Our target is a MafI family immunity protein from Streptomyces, or possibly one domain of it. The site we care about is a mostly helical surface, rich in acidic side chains, with a few arginines and an exposed tyrosine. Everything we will see, structures and effects alike, comes from computation rather than measurement.

Here is the target: MTQSQDLTPGGIEPLTAELLRLCRQLDRAERPEDLANILTPIVDRSHGALHLIAQIFDVIATTCADFALQDPYANDLQDLCCDAYSELATHRDRFNGLDEQFRTFSPDVTRIPRGQRPVRPW

And here is our starting design, an 81-residue minibinder: SEERRRRLRRLKREFYELARRRERVDDYRSEDAKRAQRNQADAHFYARQLSREGVDGEDADYYFRKLSEALRELRAALDAA

This is the structural model for those sequences.
Amino acid sequence: MTQSQDLTPGGIEPLTAELLRLCRQLDRAERPEDLANILTPIVDRSHGALHLIAQIFDVIATTCADFALQDPYANDLQDLCCDAYSELATHRDRFNGLDEQFRTFSPDVTRIPRGQRPVRPW
Amino acid sequence: SEERRRRLRRLKREFYELARRRERVDDYRSEDAKRAQRNQADAHFYARQLSREGVDGEDADYYFRKLSEALRELRAALDAA
């Protein structure tokens, strides 16, 4: 990676598109197993999206310590990001295994007819 | 009060450091790791109550005591893990 500051906003578009795709896949799920398969990459304790989002805030918090040498406002942002990490890591624990719970349902369990479901804004 | 706000900030920083430390526990299914997880959940709950109700609220002394207890137990569980 040369001088690549490949951190431009354009580099995040694939992430938001993938998250939106997951929302659509979840809305299309008909059986508990469908939810379980989609949930695994979200809730996996070590590699899931929720864990990785918590890690992002931990990285920001530790980076803020360096910025605080130049501008003490970074300490306030560090506190915010520390709190966000702590909360997200705790919620990650609560959802660990949620995908496996959906795998325990009878395969006959299914959703209500499509016309009776909530309308989604996406 | 100013003193209580500083106390909450210190406890929240300790919570953050212990939560980060817990990430390095290899055997997350051990009894010590399960105890750490339960106490982390407790610490989150009581810190949240202090933020919602205020550090000078009617139940603040109880929440400070419970938060401190949860953090002490979390640290002990991590030391044993």
């Amino acid at each position: 990676m040369t001088q690549s500051q490949d951190l431009t906003p354009g580099g995040i578009e694939p992430l938001t598109a993938e998250l939106l795709r997951l929302c659509r896949q979840l809305d299309r799920a008909e059986r508990p197993e469908d939810l379980a398969n989609i949930l695994t990459p979200i809730v996996d304790r070590s590699h899931g999206a929720l864990h990785l989002i918590a890690q992002i805030f931990d990285v920001i918090a530790t980076t803020c310590a360096d910025f605080a040498l130049q501008d003490p406002y970074a300490n306030d942002l560090q506190d915010l990001c520390c709190d966000a990490y702590s909360e997200l890591a705790t919620h990650r624990d609560r959802f660990n295994g949620l995908d496996e719970q959906f795998r325990t349902f009878s395969p006959d369990v299914t959703r209500i007819p499509r016309g009776q479901r909530p309308v989604r804004p996406w | 009060s100013e003193e209580r706000r500083r106390r909450l900030r210190r406890l929240k920083r300790e919570f953050y450091e212990l939560a980060r430390r817990r990430e390095r526990v290899d055997d997350y299914r051990s009894e010590d790791a399960k105890r750490a997880q339960r106490n982390q959940a407790d610490a989150h709950f009581y810190a949240r109550q202090l933020s919602r109700e205020g550090v000078d609220g009617e139940d603040a002394d109880y929440y400070f005591r419970k938060l401190s207890e949860a953090l002490r137990e979390l640290r002990a569980a991590l030391d044993a893990a």

The binder meets the site with two helices. On the first, Arg9 and Arg13 pair with target Asp79, Lys12 pairs with target Asp83, and Tyr16 hydrogen-bonds to target Asp58 while resting against Cys82 and Tyr85. The second helix lies along target Glu87, Thr90 and Asp93. We build each mutant on the best design so far, which we call the current lead.

We begin with R20Q. Binder Arg20, on the first helix, forms a salt bridge with target Asp58 and rests against both that residue and Tyr85. Against the current lead, predicted binding is weaker. The mutant has no reliable pose, so we cannot read its contacts, but neutral glutamine probably cannot replace the charge pair.

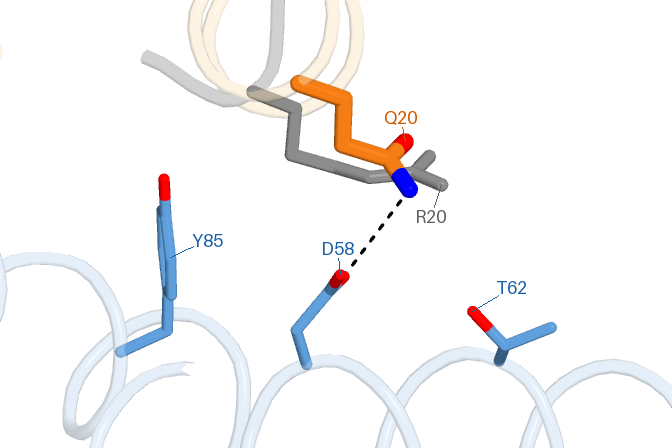
R20Q near target Asp58, Thr62 and Tyr85, with the old side chain in gray, the new one in orange and the target in blue. Dashes in these pictures mark polar contacts in a single prediction; a bond that most other predictions lack is treated as absent in the text.

R20A cuts that same arginine, the partner of target Asp58 and Tyr85, back to a methyl group. Predicted affinity is compromised, and the binder's placement is again uncertain. A polar replacement and a small one both fall short, suggesting that this spot wants arginine's charge and reach.

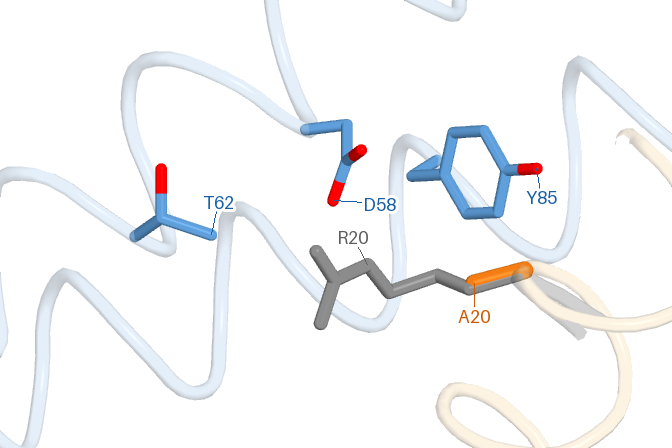
R20A overlaid on the lead's pose, with target Asp58, Thr62 and Tyr85.

On the second helix we try Q37H, where the glutamine lies against target Asp93. With histidine in place, the binder is predicted to underperform the current lead. No dependable pose emerges, though a rigid ring may fit here less easily than a flexible amide.

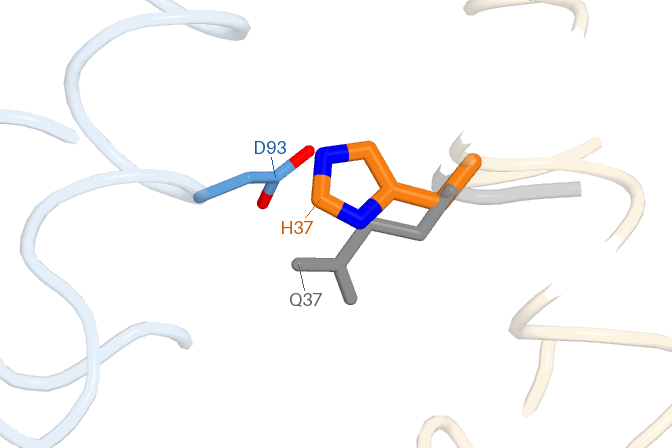
Q37H beside target Asp93.

Next comes E23D/H44V. On the first helix, Glu23 touches and hydrogen-bonds to target Tyr85 and pairs with Arg92; on the second, His44 sits against target Glu87 and Thr90. The computed strength of binding grows, and this becomes the current lead. Asp23 keeps the hydrogen bond and salt bridge while giving up the packing, and Val44 keeps both neighbors. Elsewhere, binder Arg48 gains a salt bridge to Glu87, and binder Arg22 and Gln40 settle against Asp93 and Thr90, respectively. Shorter side chains may let the helices seat better, but we cannot divide the credit.

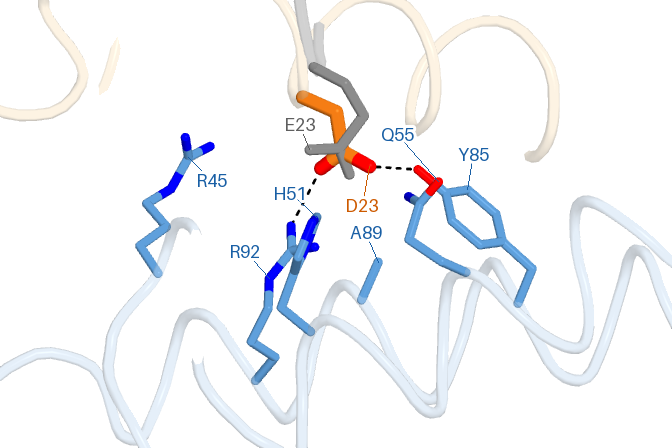
E23D among target Arg45, His51, Gln55, Tyr85, Ala89 and Arg92.

R13H/R20W changes two first-helix arginines: Arg13, which pairs with target Asp79 and touches Cys82, and Arg20, the partner of Asp58. Modelled binding moves sharply downward, with no trustworthy pose. Giving up two positive charges against an acidic surface is a likely cause, though we cannot tell what each costs.

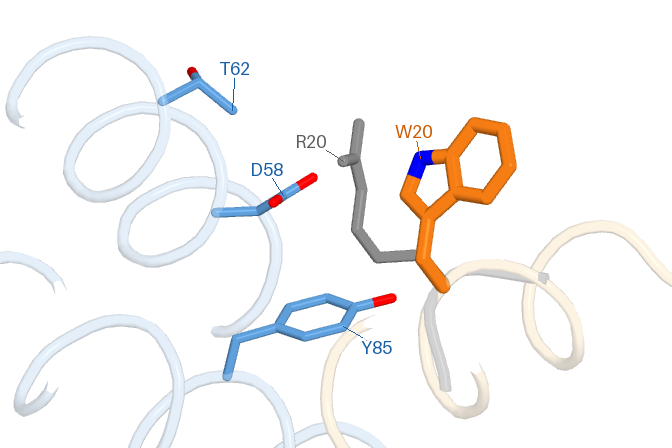
R20W overlaid on the lead's pose, with target Asp58, Thr62 and Tyr85.

Now consider A19P/V44T. Ala19, on the first helix, only grazes target Tyr85 and Ser86, while Val44 rests on Glu87 and Thr90. The pair is predicted to reduce affinity severely, and the model cannot place the binder with confidence. Proline tends to disrupt a helix, making it the natural suspect, but the more polar threonine could also contribute.

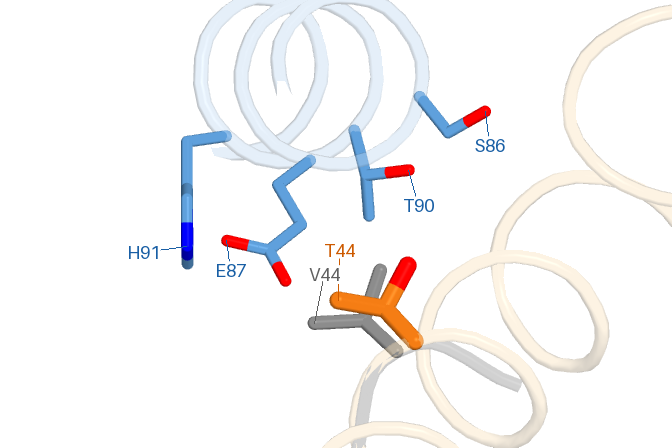
V44T overlaid on the lead's pose, with target Ser86, Glu87, Thr90 and His91.

A19V revisits the alanine that skims target Tyr85 and Ser86. Compared with the current lead, predicted binding is stronger, and we carry the change forward. Valine now packs against Tyr85, probably filling space that alanine leaves empty. Binder Arg13 also reaches target Gln78, while binder Arg22 loses both its packing against Asp93 and its closeness to the like-charged Arg92.

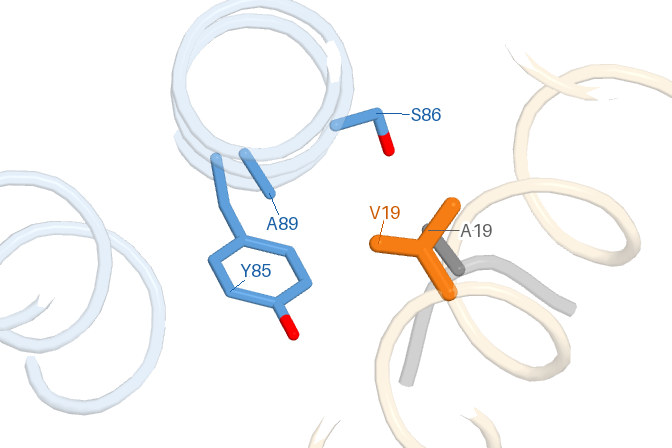
A19V with target Tyr85, Ser86 and Ala89.

That brings us to R22F, on the first helix. Arg22 forms a salt bridge with target Asp93 and a backbone hydrogen bond with target Arg45, whose positive charge lies near its own. Predicted affinity improves, giving us a new lead. Phe22 keeps the backbone bond, and relief from repulsion plausibly outweighs the lost salt bridge. Binder Arg29 now pairs with target Glu100, binder Gln40 switches its hydrogen bond from Thr90 to Asp93, and binder Arg20 no longer packs against Asp58, though their charges still pair.

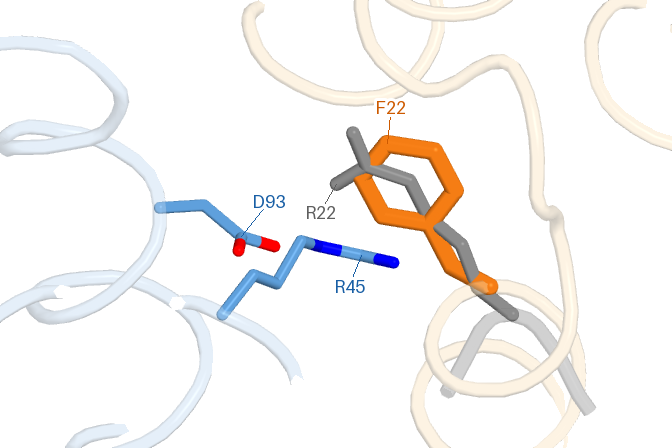
R22F with target Arg45 and Asp93.

In A41S, we change a second-helix alanine that just brushes target Thr90. With serine in place, the binder is predicted to roughly match the current lead, so we keep alanine. Ser41 hydrogen-bonds to target Arg94, and binder Phe22 comes against Asp93. A new hydrogen bond may earn little when it merely replaces bonds to water.

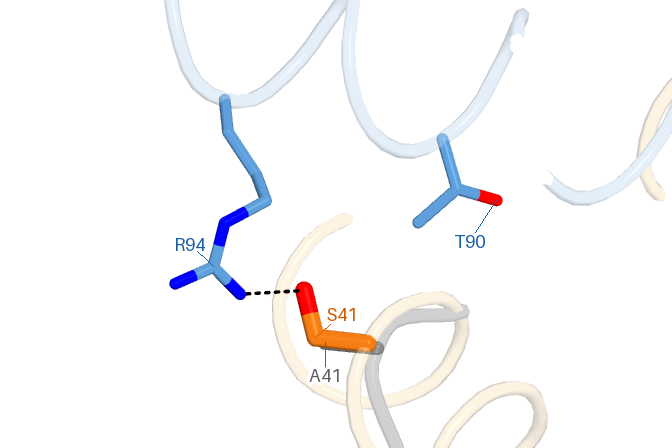
A41S with target Thr90 and Arg94.

V19W/Y28W introduces two tryptophans. Val19 sits against target Tyr85 and Ser86, and Tyr28, in the binder's connecting loop, rests on target Arg45 and Asn96. The expected strength of binding shrinks drastically, and no credible pose remains. Tryptophan may be too large for the space valine fills, although the loop change could also be responsible.

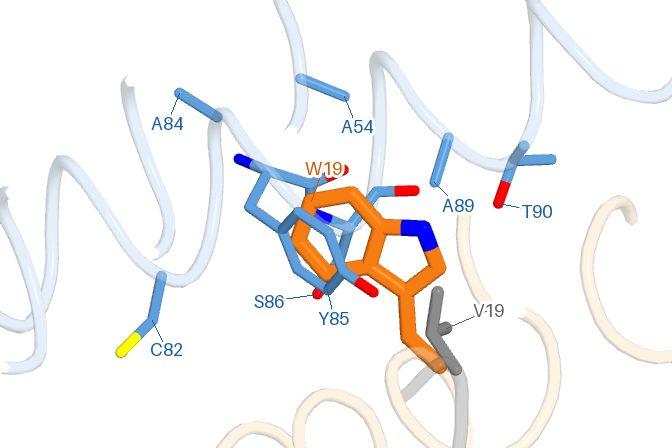
V19W overlaid on the lead's pose, with target residues including Tyr85, Ser86 and Ala89.

R48S replaces the second-helix arginine that pairs with target Glu87. Modelled binding moves neither appreciably up nor down, and the lead stays. Serine makes no lasting contact with the target, so this salt bridge appears dispensable, perhaps because it lies at the edge of the interface.

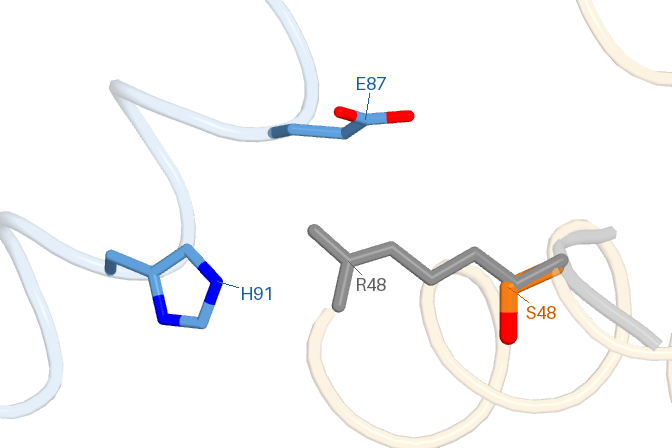
R48S with target Glu87 and His91.

With V19I/R20E, we alter adjacent residues: the valine against target Tyr85 and Ser86, and the arginine that pairs with Asp58 and touches Tyr85. The combination is predicted to reduce affinity greatly, leaving the pose unresolved. Glutamate would face Asp58 with a like charge, and every replacement of Arg20 we have seen removes its positive charge and fares worse. Isoleucine's own effect remains unknown.

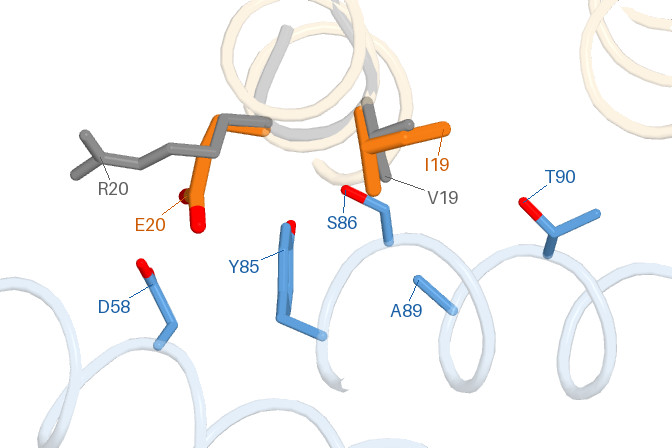
V19I/R20E overlaid on the lead's pose, with target Asp58, Tyr85, Ser86, Ala89 and Thr90.

We turn to F15L, where a first-helix phenylalanine lies against target Ser86. Set against the current lead, predicted binding is stronger, and we adopt leucine. It makes only glancing contact with Ser86, while binder Gln40 regains its hydrogen bond to Thr90, losing its packing there and its bond to Asp93. The contacts offer no clear explanation for the gain.

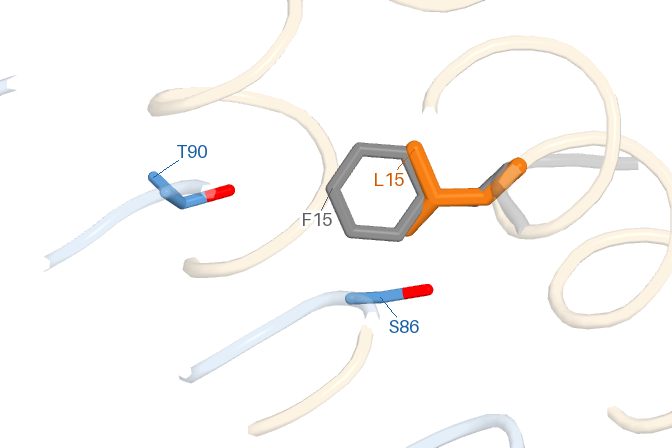
F15L with target Ser86 and Thr90.

F22Y/V44I adds a hydroxyl to Phe22, whose backbone bonds to target Arg45, and a carbon to Val44, which nestles against target Ser86, Glu87 and Thr90. Predicted affinity is badly compromised. Both positions keep their contacts, and Tyr22 adds one with Asp93, but binder Gln37 loses its packing against Asp93 and its hydrogen bond to that residue's backbone. Tyrosine may displace Gln37, or isoleucine may nudge the second helix outward; this mutant cannot tell us which.

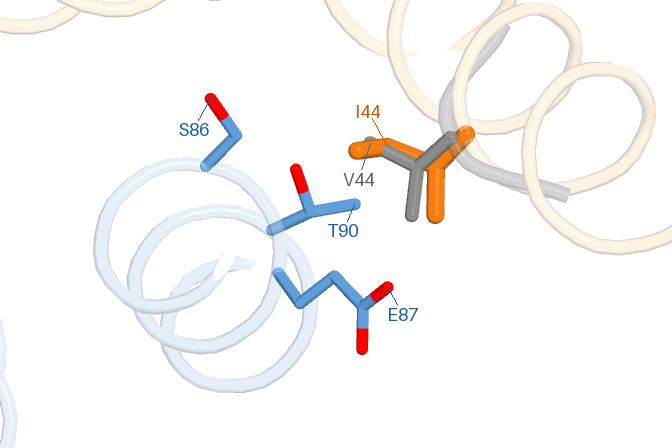
V44I with target Ser86, Glu87 and Thr90.

Q40I replaces the second-helix glutamine that hydrogen-bonds to target Thr90. With isoleucine in place, the binder is expected to underperform the current lead. Ile40 scarcely reaches Thr90, although binder Leu15 moves against Ser86. We have probably surrendered a useful hydrogen bond for too little packing in return.

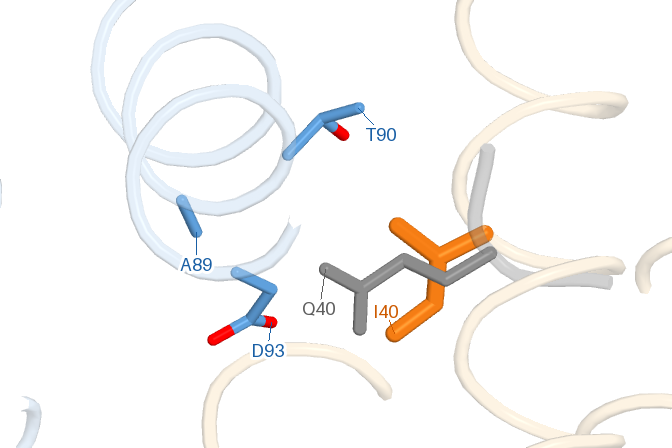
Q40I with target Ala89, Thr90 and Asp93.

R13K exchanges one basic residue for another, where arginine pairs with target Asp79 and touches Cys82. The computed strength of binding persists at about the same level, and we retain arginine. Lysine only skims target Gln78 and Asp79. Its charge may be enough, especially with binder Arg9 also serving Asp79.

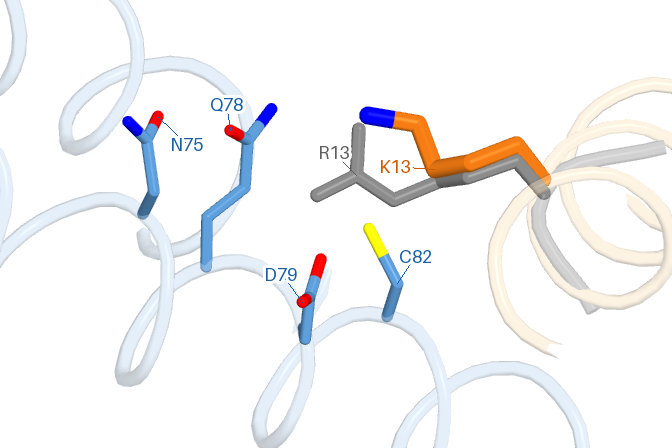
R13K with target Asn75, Gln78, Asp79 and Cys82.

K12E reverses the charge of the first-helix lysine that lies against target Asp83 and forms a salt bridge with it. Modelled binding moves steeply downward. Glu12 puts a negative charge beside Asp83, and although binder Arg9 picks up a salt bridge to that aspartate, it apparently cannot offset the repulsion and the lost pairing.

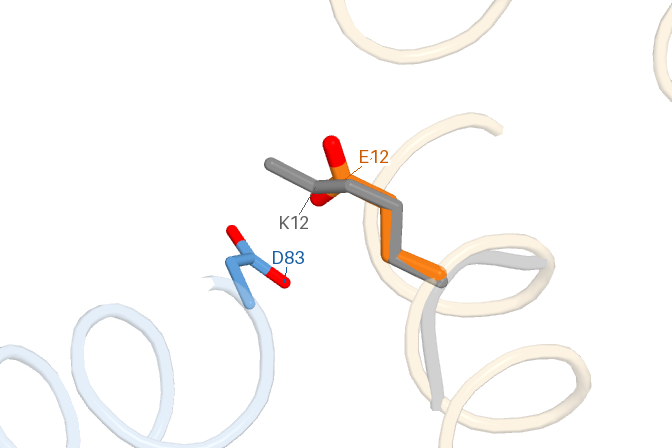
K12E beside target Asp83.

Our best design therefore carries F15L/A19V/R22F/E23D/H44V. It has a confidently modelled interface and is predicted to bind far better than the starting design.

Here is its sequence: SEERRRRLRRLKRELYELVRRFDRVDDYRSEDAKRAQRNQADAVFYARQLSREGVDGEDADYYFRKLSEALRELRAALDAA

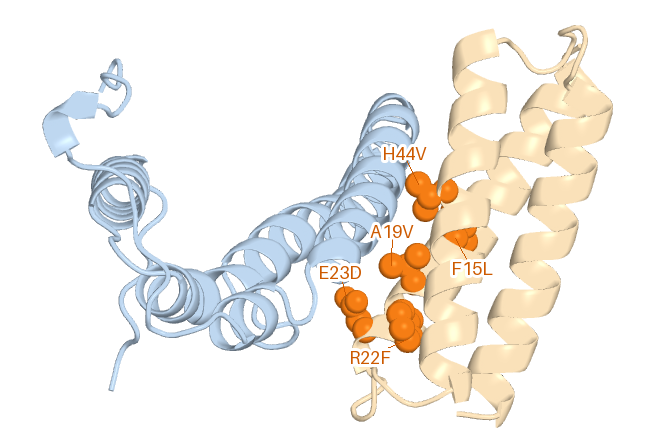
The final complex, with the target in pale blue, the binder in pale orange and the side chains that differ from the start as orange spheres.

So what does this target want? The predictions favor a positively charged first helix facing its aspartates, above all Arg20 against Asp58 and Lys12 against Asp83. Binder Arg9 and Arg13 attend to Asp79, with lysine acceptable at 13. Around target Tyr85, the favored design keeps Tyr16, fills position 19 with valine, and uses Asp23 to bond with Gln55 and Tyr85 and pair with Arg92. Leucine is preferred to phenylalanine at binder position 15, and phenylalanine to arginine at 22, near target Arg45.

In the binder's loop, Tyr28 rests on target Arg45 and Asn96, and Arg29 pairs with Glu100. On the second helix, the predictions favor glutamines at 37 and 40 for hydrogen bonds to target Asp93 and Thr90, along with a compact valine at 44, though that valine arrives only as half of a pair. Extra polar contacts from binder positions 41 and 48 appear to add little.

The predictions argue most directly against removing Arg20, putting an acid at 12, or using histidine at 37 or isoleucine at 40. On the less certain evidence of paired changes, they also discourage proline or tryptophan at 19, and extra bulk at 22 and 44 together.